# Swapping residues in a minibinder against ribonuclease P/MRP 25 kDa subunit

The target was the ribonuclease P/MRP 25 kDa subunit from Percomorphaceae, possibly a single domain of it.

Target sequence: MRVKEGSKIRNLLQFASDRMQGEGDSTRTAVRQVVFTGSGRGITKTITCVEILKRKVEGLHQLSKLYFKTVNEIWESPQQEAAALTVETTVPAICILLSKDPLDPQEPGYQPPHPQCS

Starting binder: SDDTILRILLIILEGLAEAVIGPYFNGEGEDDDDDDVDPEIILIALLDAIISFSAIAARKVKRVKDKKLRKKMRDIIEKARRLVEFIEANN

A model of the two together, with the target as the first chain:
Amino acid sequence: MRVKEGSKIRNLLQFASDRMQGEGDSTRTAVRQVVFTGSGRGITKTITCVEILKRKVEGLHQLSKLYFKTVNEIWESPQQEAAALTVETTVPAICILLSKDPLDPQEPGYQPPHPQCS
Amino acid sequence: SDDTILRILLIILEGLAEAVIGPYFNGEGEDDDDDDVDPEIILIALLDAIISFSAIAARKVKRVKDKKLRKKMRDIIEKARRLVEFIEANN
Repeated sequence: MRVKEGSKIRNLLQFASDRMQGEGDSTRTAVRQVVFTGSGRGITKTITCVEILKRKVEGLHQLSKLYFKTVNEIWESPQQEAAALTVETTVPAICILLSKDPLDPQEPGYQPPHPQCS
Repeated sequence: SDDTILRILLIILEGLAEAVIGPYFNGEGEDDDDDDVDPEIILIALLDAIISFSAIAARKVKRVKDKKLRKKMRDIIEKARRLVEFIEANN
């Protein structure tokens, strides 16, 4: 699931929850893993969604990968006479895997399931 | 590399802190849109994320040789800790 700055947290959580629990309109087998990705200003919302989902669905293992990615921005003059200027921009990015199945705890970025207090 | 991971963690922690303070005060993401999710639940998630990423950063900061980067990260970790304490005291 790609998370952008304008994404609605409720919609992302409902979709992921329905897919992981096999509820809603789908009669398909519940998925055991979901991936959230975000970059730039979308990272905060990505992390927020993941933390909320981990509390809603018990037993989720987490693996997070952090990296920089390059995106191309095109700058054009109003007249379009100059060749379009492509500006390479480096932005931070995160890819978060949530899994009902155990993951390698030695893999960098692993987090165990959220503990549940009685 | 540890330097690269730490730089991303710095950006992430700054963004999480900004989300706690800024978007809820500046009206971005109208209340109706963000009120579809309980604001208290969002705040708790942000605080937990700050705690988790601060712990990861604290482990990695001691491997980094760049003194400026280490100082920036330690400052952000302390700011994040104080922010969590402030928010919890007001709940």

All structures and binding effects here were computed, not measured.

## 1. Leu16Lys, Glu28Leu, Asp36Lys, Ala49Ser

These four binder swaps were predicted to destabilize the complex severely. The model could not place the variant reliably, leaving only the old contacts as clues. Leu16 had grazed target Thr44 and Ile47, and Asp36 had rested on target Arg10. Lysines may have put positive charge against both a hydrophobic patch and an arginine.

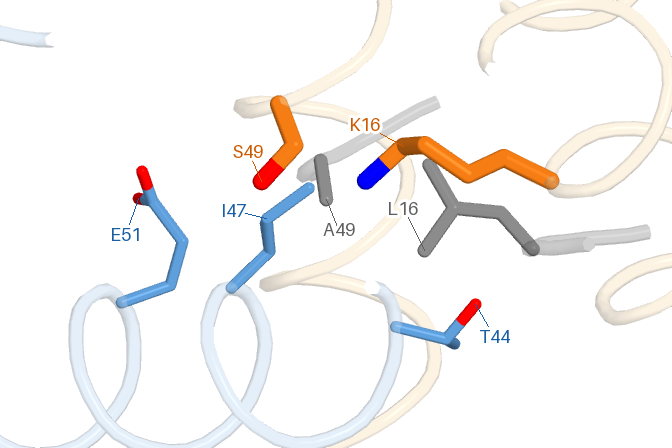
Ala49Ser and Leu16Lys near target Thr44, Ile47 and Glu51, with old side chains gray, new ones orange and target residues blue. The close-ups each come from a single predicted structure, whose polar contacts are dashed; the discussion ignores those that don't recur across predictions.

## 2. Ile12Glu, Asp33Arg, Asp36Gln, Val37Thr

This variant was far less likely to bind, by the model, and had no dependable pose. Ile12, in the binder's first helix, had packed against target Ile43 and Leu66. Burying a carboxylate there would be costly, though the three loop swaps may have contributed.

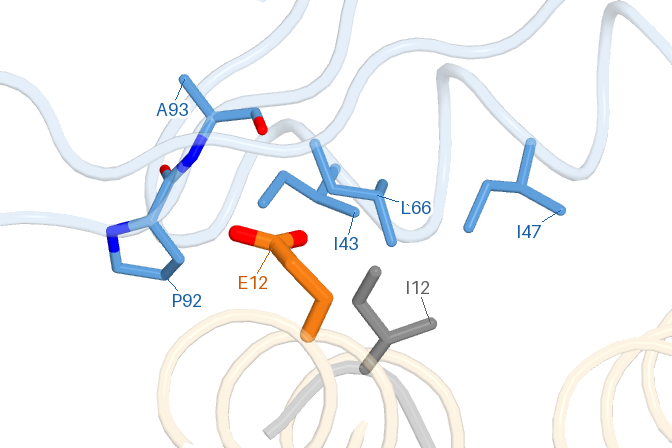
Ile12Glu, overlaid on the earlier pose, near target Ile43, Ile47 and Leu66.

## 3. Glu28Ala, Asp33Leu, Ala49Lys

Together, these swaps were expected to reduce affinity sharply, and the docking became uncertain. Neither loop residue had held a steady contact, whereas Ala49, in the binder's second helix, had brushed target Ile47 and Glu51. Lysine might have paired with that glutamate, but perhaps lacked room.

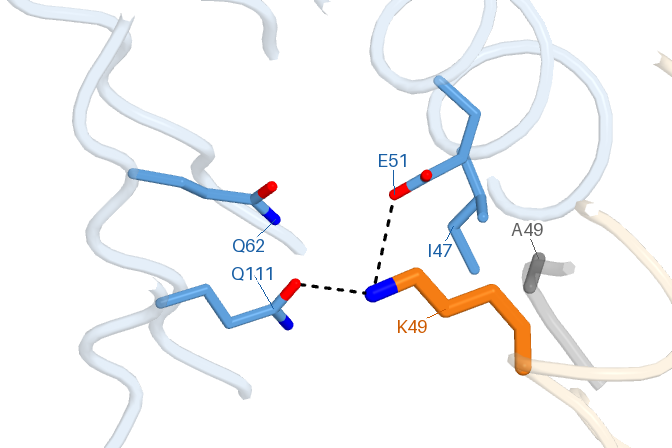
Ala49Lys near target Ile47, Glu51, Gln62 and Gln111.

## 4. Ile8Trp, Leu9Trp, Ser52Gln

The variant badly underperformed in silico, with no convincing placement. Ile8 had lain across target Leu66, Tyr67 and Phe68, and Leu9 had also met that leucine. Two adjacent indoles may have overfilled the space, and glutamine added bulk where Ser52 had skimmed target Gln111.

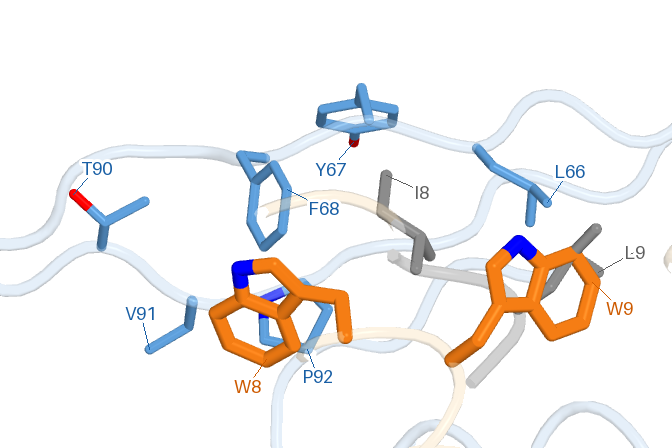
Ile8Trp and Leu9Trp, overlaid on the earlier pose, near target Leu66, Tyr67, Phe68 and Pro92.

## 5. Val37Tyr, Ala49Gly, Ile56Phe

This combination was expected to enhance affinity, and it became the baseline. In the binder's loop, Tyr37 kept valine's contacts with target Ile9 and Arg10 and also reached Leu13 and Ile52. Ile56 had only grazed target Gln111, but Phe56 settled against target Leu66, Pro108 and Gly109. Gly49 stayed as lightly engaged as alanine.

Elsewhere, binder Leu16, Ile44 and Ala45 gained packing on target Ile47, Arg55 and Thr48, respectively, while Asp36 stopped packing on target Arg10. The rings probably covered more nonpolar surface, although no swap was tested alone.

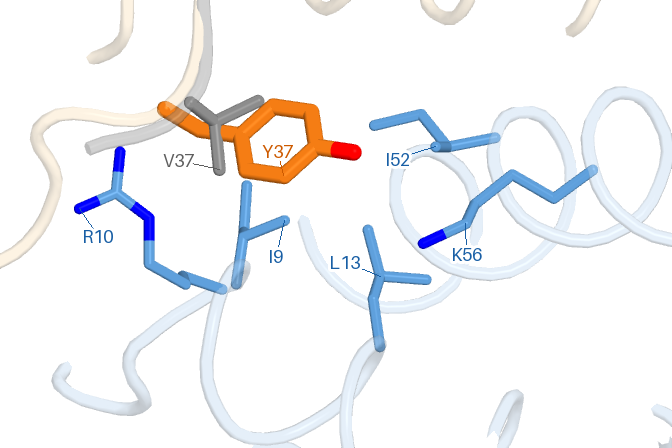
Val37Tyr near target Ile9, Arg10, Leu13 and Ile52.

## 6. Tyr24Asp, Phe25Arg, Ile41Phe, Arg59Trp

The model predicted these swaps to be very harmful and found no reliable pose. Phe25 had leaned on target Ile9 and Lys45, so arginine may have traded packing for repulsion. Phenylalanine might also have fitted poorly where Ile41 met target Ile52. Tyr24 and Arg59 had made only glancing contacts.

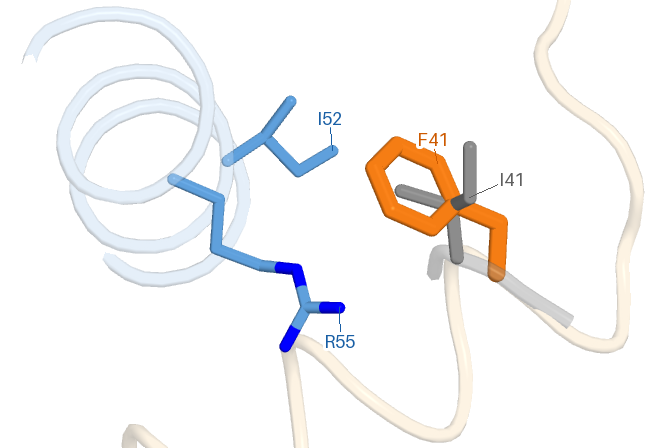
Ile41Phe near target Ile52 and Arg55.

## 7. Leu9Ile, Ile12Glu, Asp36Glu, Ser52Pro

Binding was much less likely for this variant, by the model, and its position was unresolved. Glutamate again replaced the isoleucine facing target Ile43 and Leu66. Proline removed the hydroxyl of Ser52, now hydrogen-bonded to target Gln111, and could have distorted the helix. Even Asp36Glu might have disturbed the baseline's salt bridge to target Arg10.

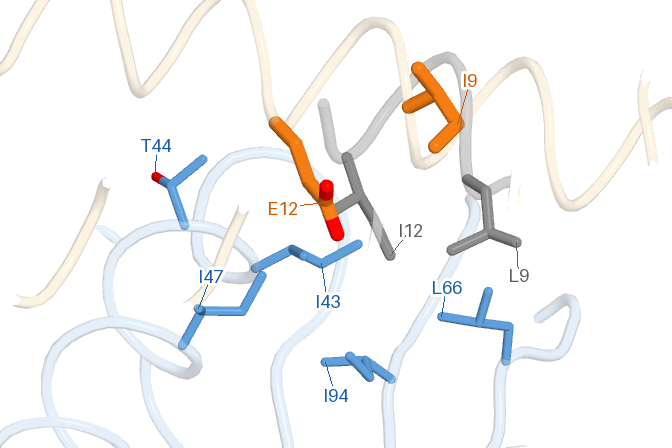
Ile12Glu and Leu9Ile near target Ile43, Ile47 and Leu66.

## 8. Asp2Asn, Asp32Pro, Tyr37Glu, Phe53Tyr

These swaps were predicted to be harmless but offered no gain, so the baseline stayed. Tyr53 kept phenylalanine's packing on target Ile47 and Ile94 and added hydrogen bonds to target Gln62 and Ser64. Glu37 retained only target Ile9, giving up Arg10, Leu13 and Ile52. A gain and a loss may have cancelled. Binder positions 2 and 32 remained disengaged.

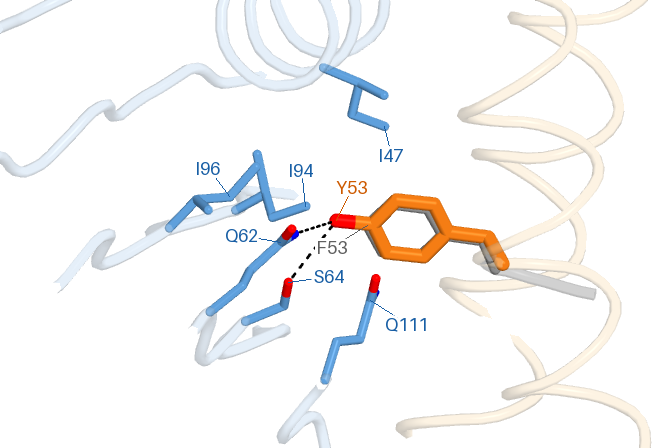
Phe53Tyr near target Ile47, Gln62, Ser64 and Ile94.

## 9. Ile5Leu, Phe53Ala, Lys60Arg

A large loss of affinity was expected here, and no trustworthy pose emerged. Phe53 had filled the space beside target Ile47, Ser64 and Ile94, where alanine would probably leave a cavity. The other swaps were conservative and peripheral, making the missing ring the leading suspect.

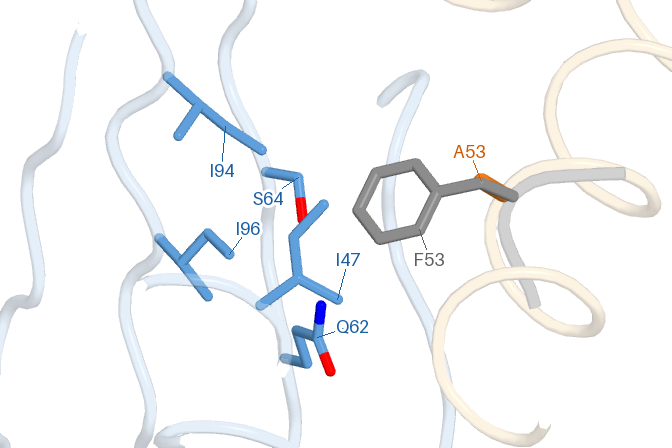
Phe53Ala, overlaid on the earlier pose, near target Ile47, Ser64 and Ile94.

## 10. Ile8Phe, Ile11Met, Phe56Tyr

This variant underperformed the baseline in silico. Phe8 touched the same target residues as isoleucine, Leu66 through Phe68 and Pro92. Met11 kept target Pro92 but lost Phe68, and Tyr56 kept target Pro108 and Gly109 but lost Leu66. Thinner hydrophobic packing was a plausible cause.

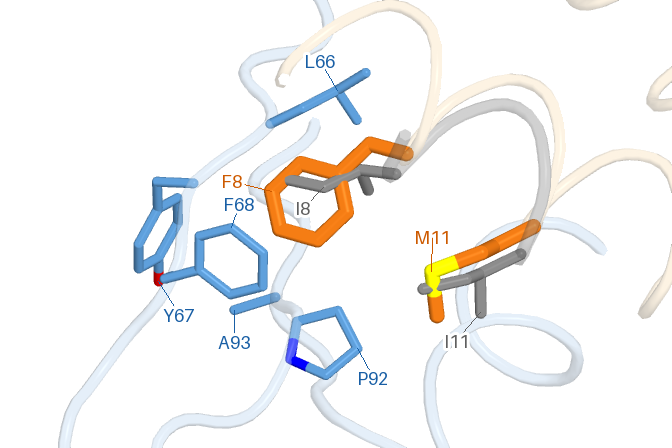
Ile8Phe and Ile11Met near target Leu66, Tyr67, Phe68 and Pro92.

## 11. Asp36Ala, Gly49His, Phe53His

The trio was predicted to destabilize the complex greatly, leaving the pose undefined. Alanine could not keep Asp36's salt bridge to target Arg10. His49 put a ring where glycine had lain near target Ile47 and Glu51, and His53 offered target Ile47 and Ile94 a smaller, more polar partner. Any of these could have mattered.

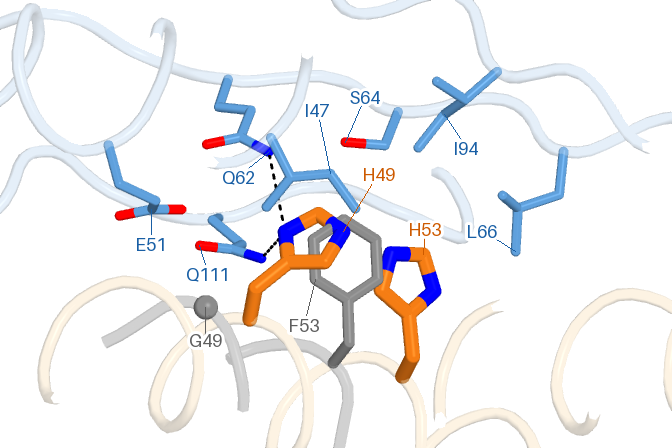
Phe53His and Gly49His near target Ile47, Glu51, Ser64 and Ile94.

## 12. Leu16Phe, Asp33Tyr, Asp35Ser

These swaps were predicted to be strongly harmful, and the model could not settle on a pose. Phenylalanine may have crowded Leu16's site on target Thr44 and Ile47. In the loop, Asp33 had made a backbone hydrogen bond with target Lys8, and Asp35 had bonded to the backbone of target Ile9; their share of the loss was unclear.

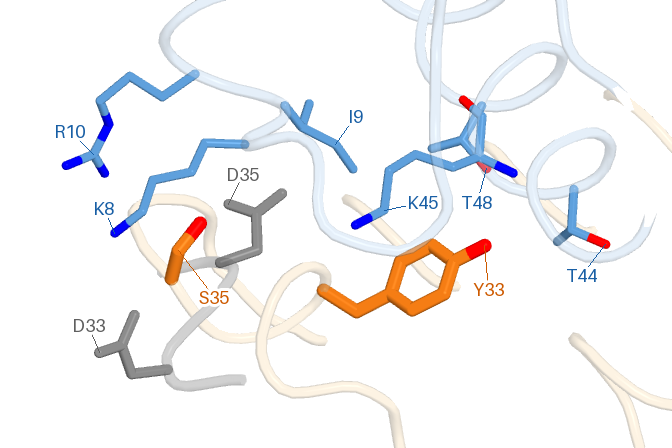
Asp33Tyr and Asp35Ser, overlaid on the earlier pose, near target Lys8, Ile9, Arg10 and Lys45.

## 13. Leu16Tyr, Asp35Glu, Ile42Phe

This variant fell far below the baseline in silico and lacked a credible placement. It put rings where Leu16 had met target Thr44 and Ile47 and where Ile42 had met target Thr48. That face of the target helix may have had little room for aromatics, though the longer loop acid could also have interfered.

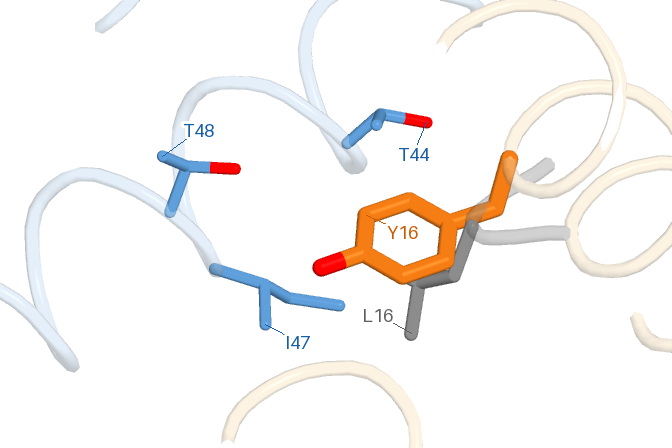
Leu16Tyr near target Thr44, Ile47 and Thr48.

## 14. Asp36Leu, Tyr37Phe, Ile41Gln

By the model, this set made binding far less likely, with no secure pose. Leucine removed the charge paired with target Arg10, and glutamine placed a polar amide against target Ile52. Both seemed likelier causes than the missing hydroxyl at binder position 37, where even glutamate had been accommodated.

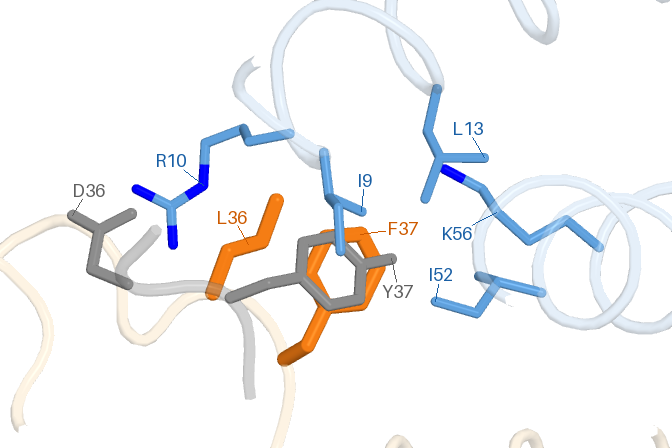
Tyr37Phe and Asp36Leu, overlaid on the earlier pose, near target Ile9, Arg10, Leu13 and Ile52.

## 15. Ile8Thr, Asp48Gln, Ser52Val, Phe56Val

Affinity was expected to drop steeply with these swaps, and the docking was unreliable. Thr8 and Val56 shrank side chains that had packed on target Leu66. Val52 could not hydrogen-bond to target Gln111 as serine had. Gln48 removed a like charge near target Glu51, but also the salt bridge to target Arg55.

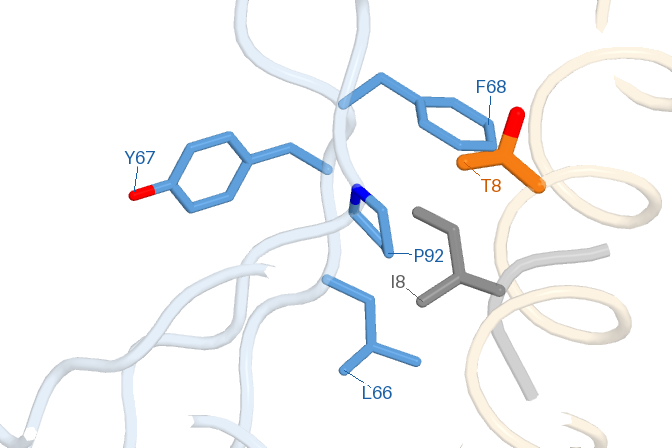
Ile8Thr, overlaid on the earlier pose, near target Leu66, Tyr67, Phe68 and Pro92.

## 16. Ile5Thr, Asp33Ala, Arg63Lys

This variant outperformed the baseline in silico and replaced it. Thr5 grazed target Leu66 as isoleucine had, and Lys63, like arginine, made no steady contact. Ala33 lost the backbone hydrogen bond to target Lys8, while binder Asp35 began packing on that lysine. These small shifts did not readily explain the gain.

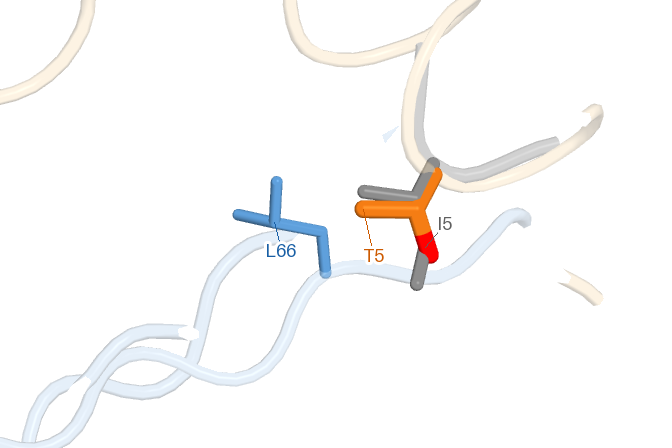
Ile5Thr near target Leu66.

## 17. Asp35Ala, Ile44Gln, Ser52Gly, Phe53Tyr

The four swaps were predicted to stabilize the complex and were carried forward. Tyr53 preserved the packing on target Ile47, Ser64 and Ile94 and again hydrogen-bonded to target Gln62 and Ser64. Gln44 still lay against target Arg55, while Gly52 gave up the hydrogen bond to target Gln111.

Ala35 let go of target Lys8 and binder Tyr37 lost target Leu13, but binder Asp34 gained a hydrogen bond to the backbone of target Ile9. Tyr53's hydroxyl was an attractive explanation, this time with the ring at position 37 retained, but its effect was never isolated.

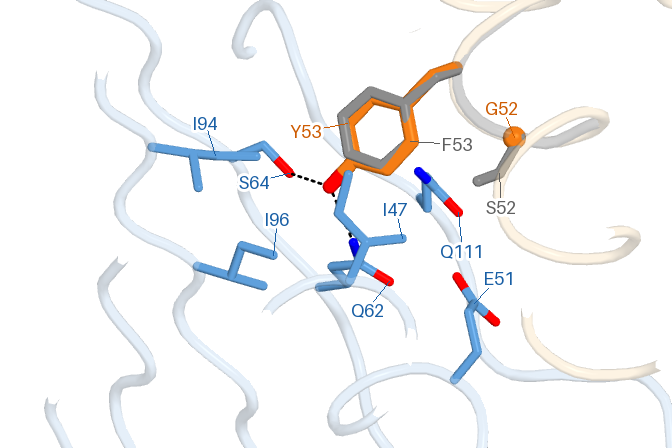
Phe53Tyr and Ser52Gly near target Ile47, Gln62, Ser64, Ile94 and Gln111.

## 18. Asp34Ile, Tyr37Val, Ile41Phe, Phe56Leu

These swaps were expected to reduce affinity and were not kept. Ile34 lost aspartate's contacts with target Ile9 and its salt bridge to target Lys45. Val37 no longer reached target Ile52, which Phe41 only brushed. Leu56 kept target Gly109 but exchanged Leu66 and Pro108 for Gln111. The cost was probably spread across these sites.

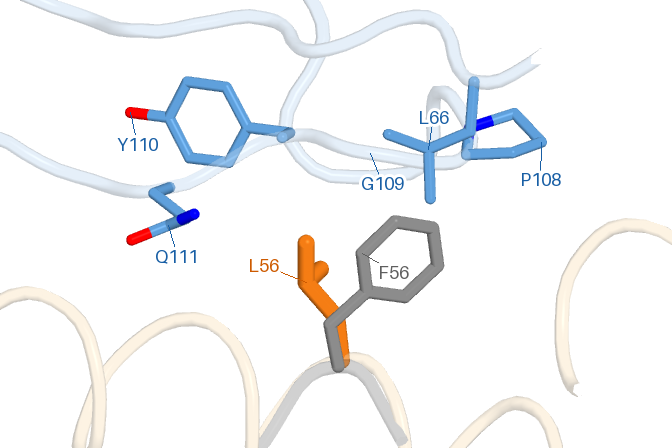
Phe56Leu near target Leu66, Pro108, Gly109 and Gln111.

## What the predictions favored

The best design was variant 17, which also carried the swaps of variants 5 and 16. It far outperformed the starting binder in silico, with a confidently modelled interface.

Final binder: SDDTTLRILLIILEGLAEAVIGPYFNGEGEDDADADYDPEIILQALLDGIIGYSAFAARKVKKVKDKKLRKKMRDIIEKARRLVEFIEANN

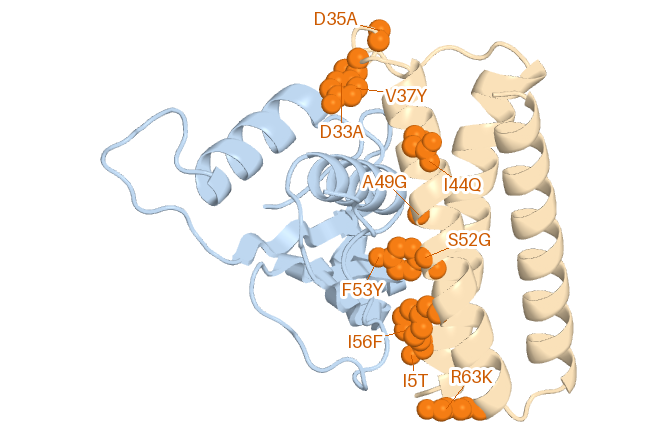
The final complex, with the target pale blue, the binder pale orange and side chains that differ from the start shown as orange spheres.

Since swaps always came in groups, the preferences at single positions remained inferences. On the binder's first helix, the predictions favored aliphatic side chains: Ile8, Leu9, Ile11 and Ile12 over the target patch of Ile43, Leu66, Phe68 and Pro92, and Leu16 on target Thr44 and Ile47. On the second, they favored Ile41 against target Ile52, Phe56 between target Leu66 and Pro108, and a large ring at 53, where tyrosine could both pack and hydrogen-bond. Glycine was accepted at 49 and 52.

In the loop, the favored design used Tyr37 to span target Ile9, Arg10 and Ile52, and Asp31 and Asp34 to pair with target Lys45. Asp48, on the second helix, paired with target Arg55. Asp36 also seemed worth keeping, since every variant that replaced it fared badly, although it was not a main contact in the final model.

The predictions argued against charge at binder positions 12 and 16, aromatics at 8, 9, 16 and 41, larger side chains at 49 and 52, and shrinking the rings at 53 and 56.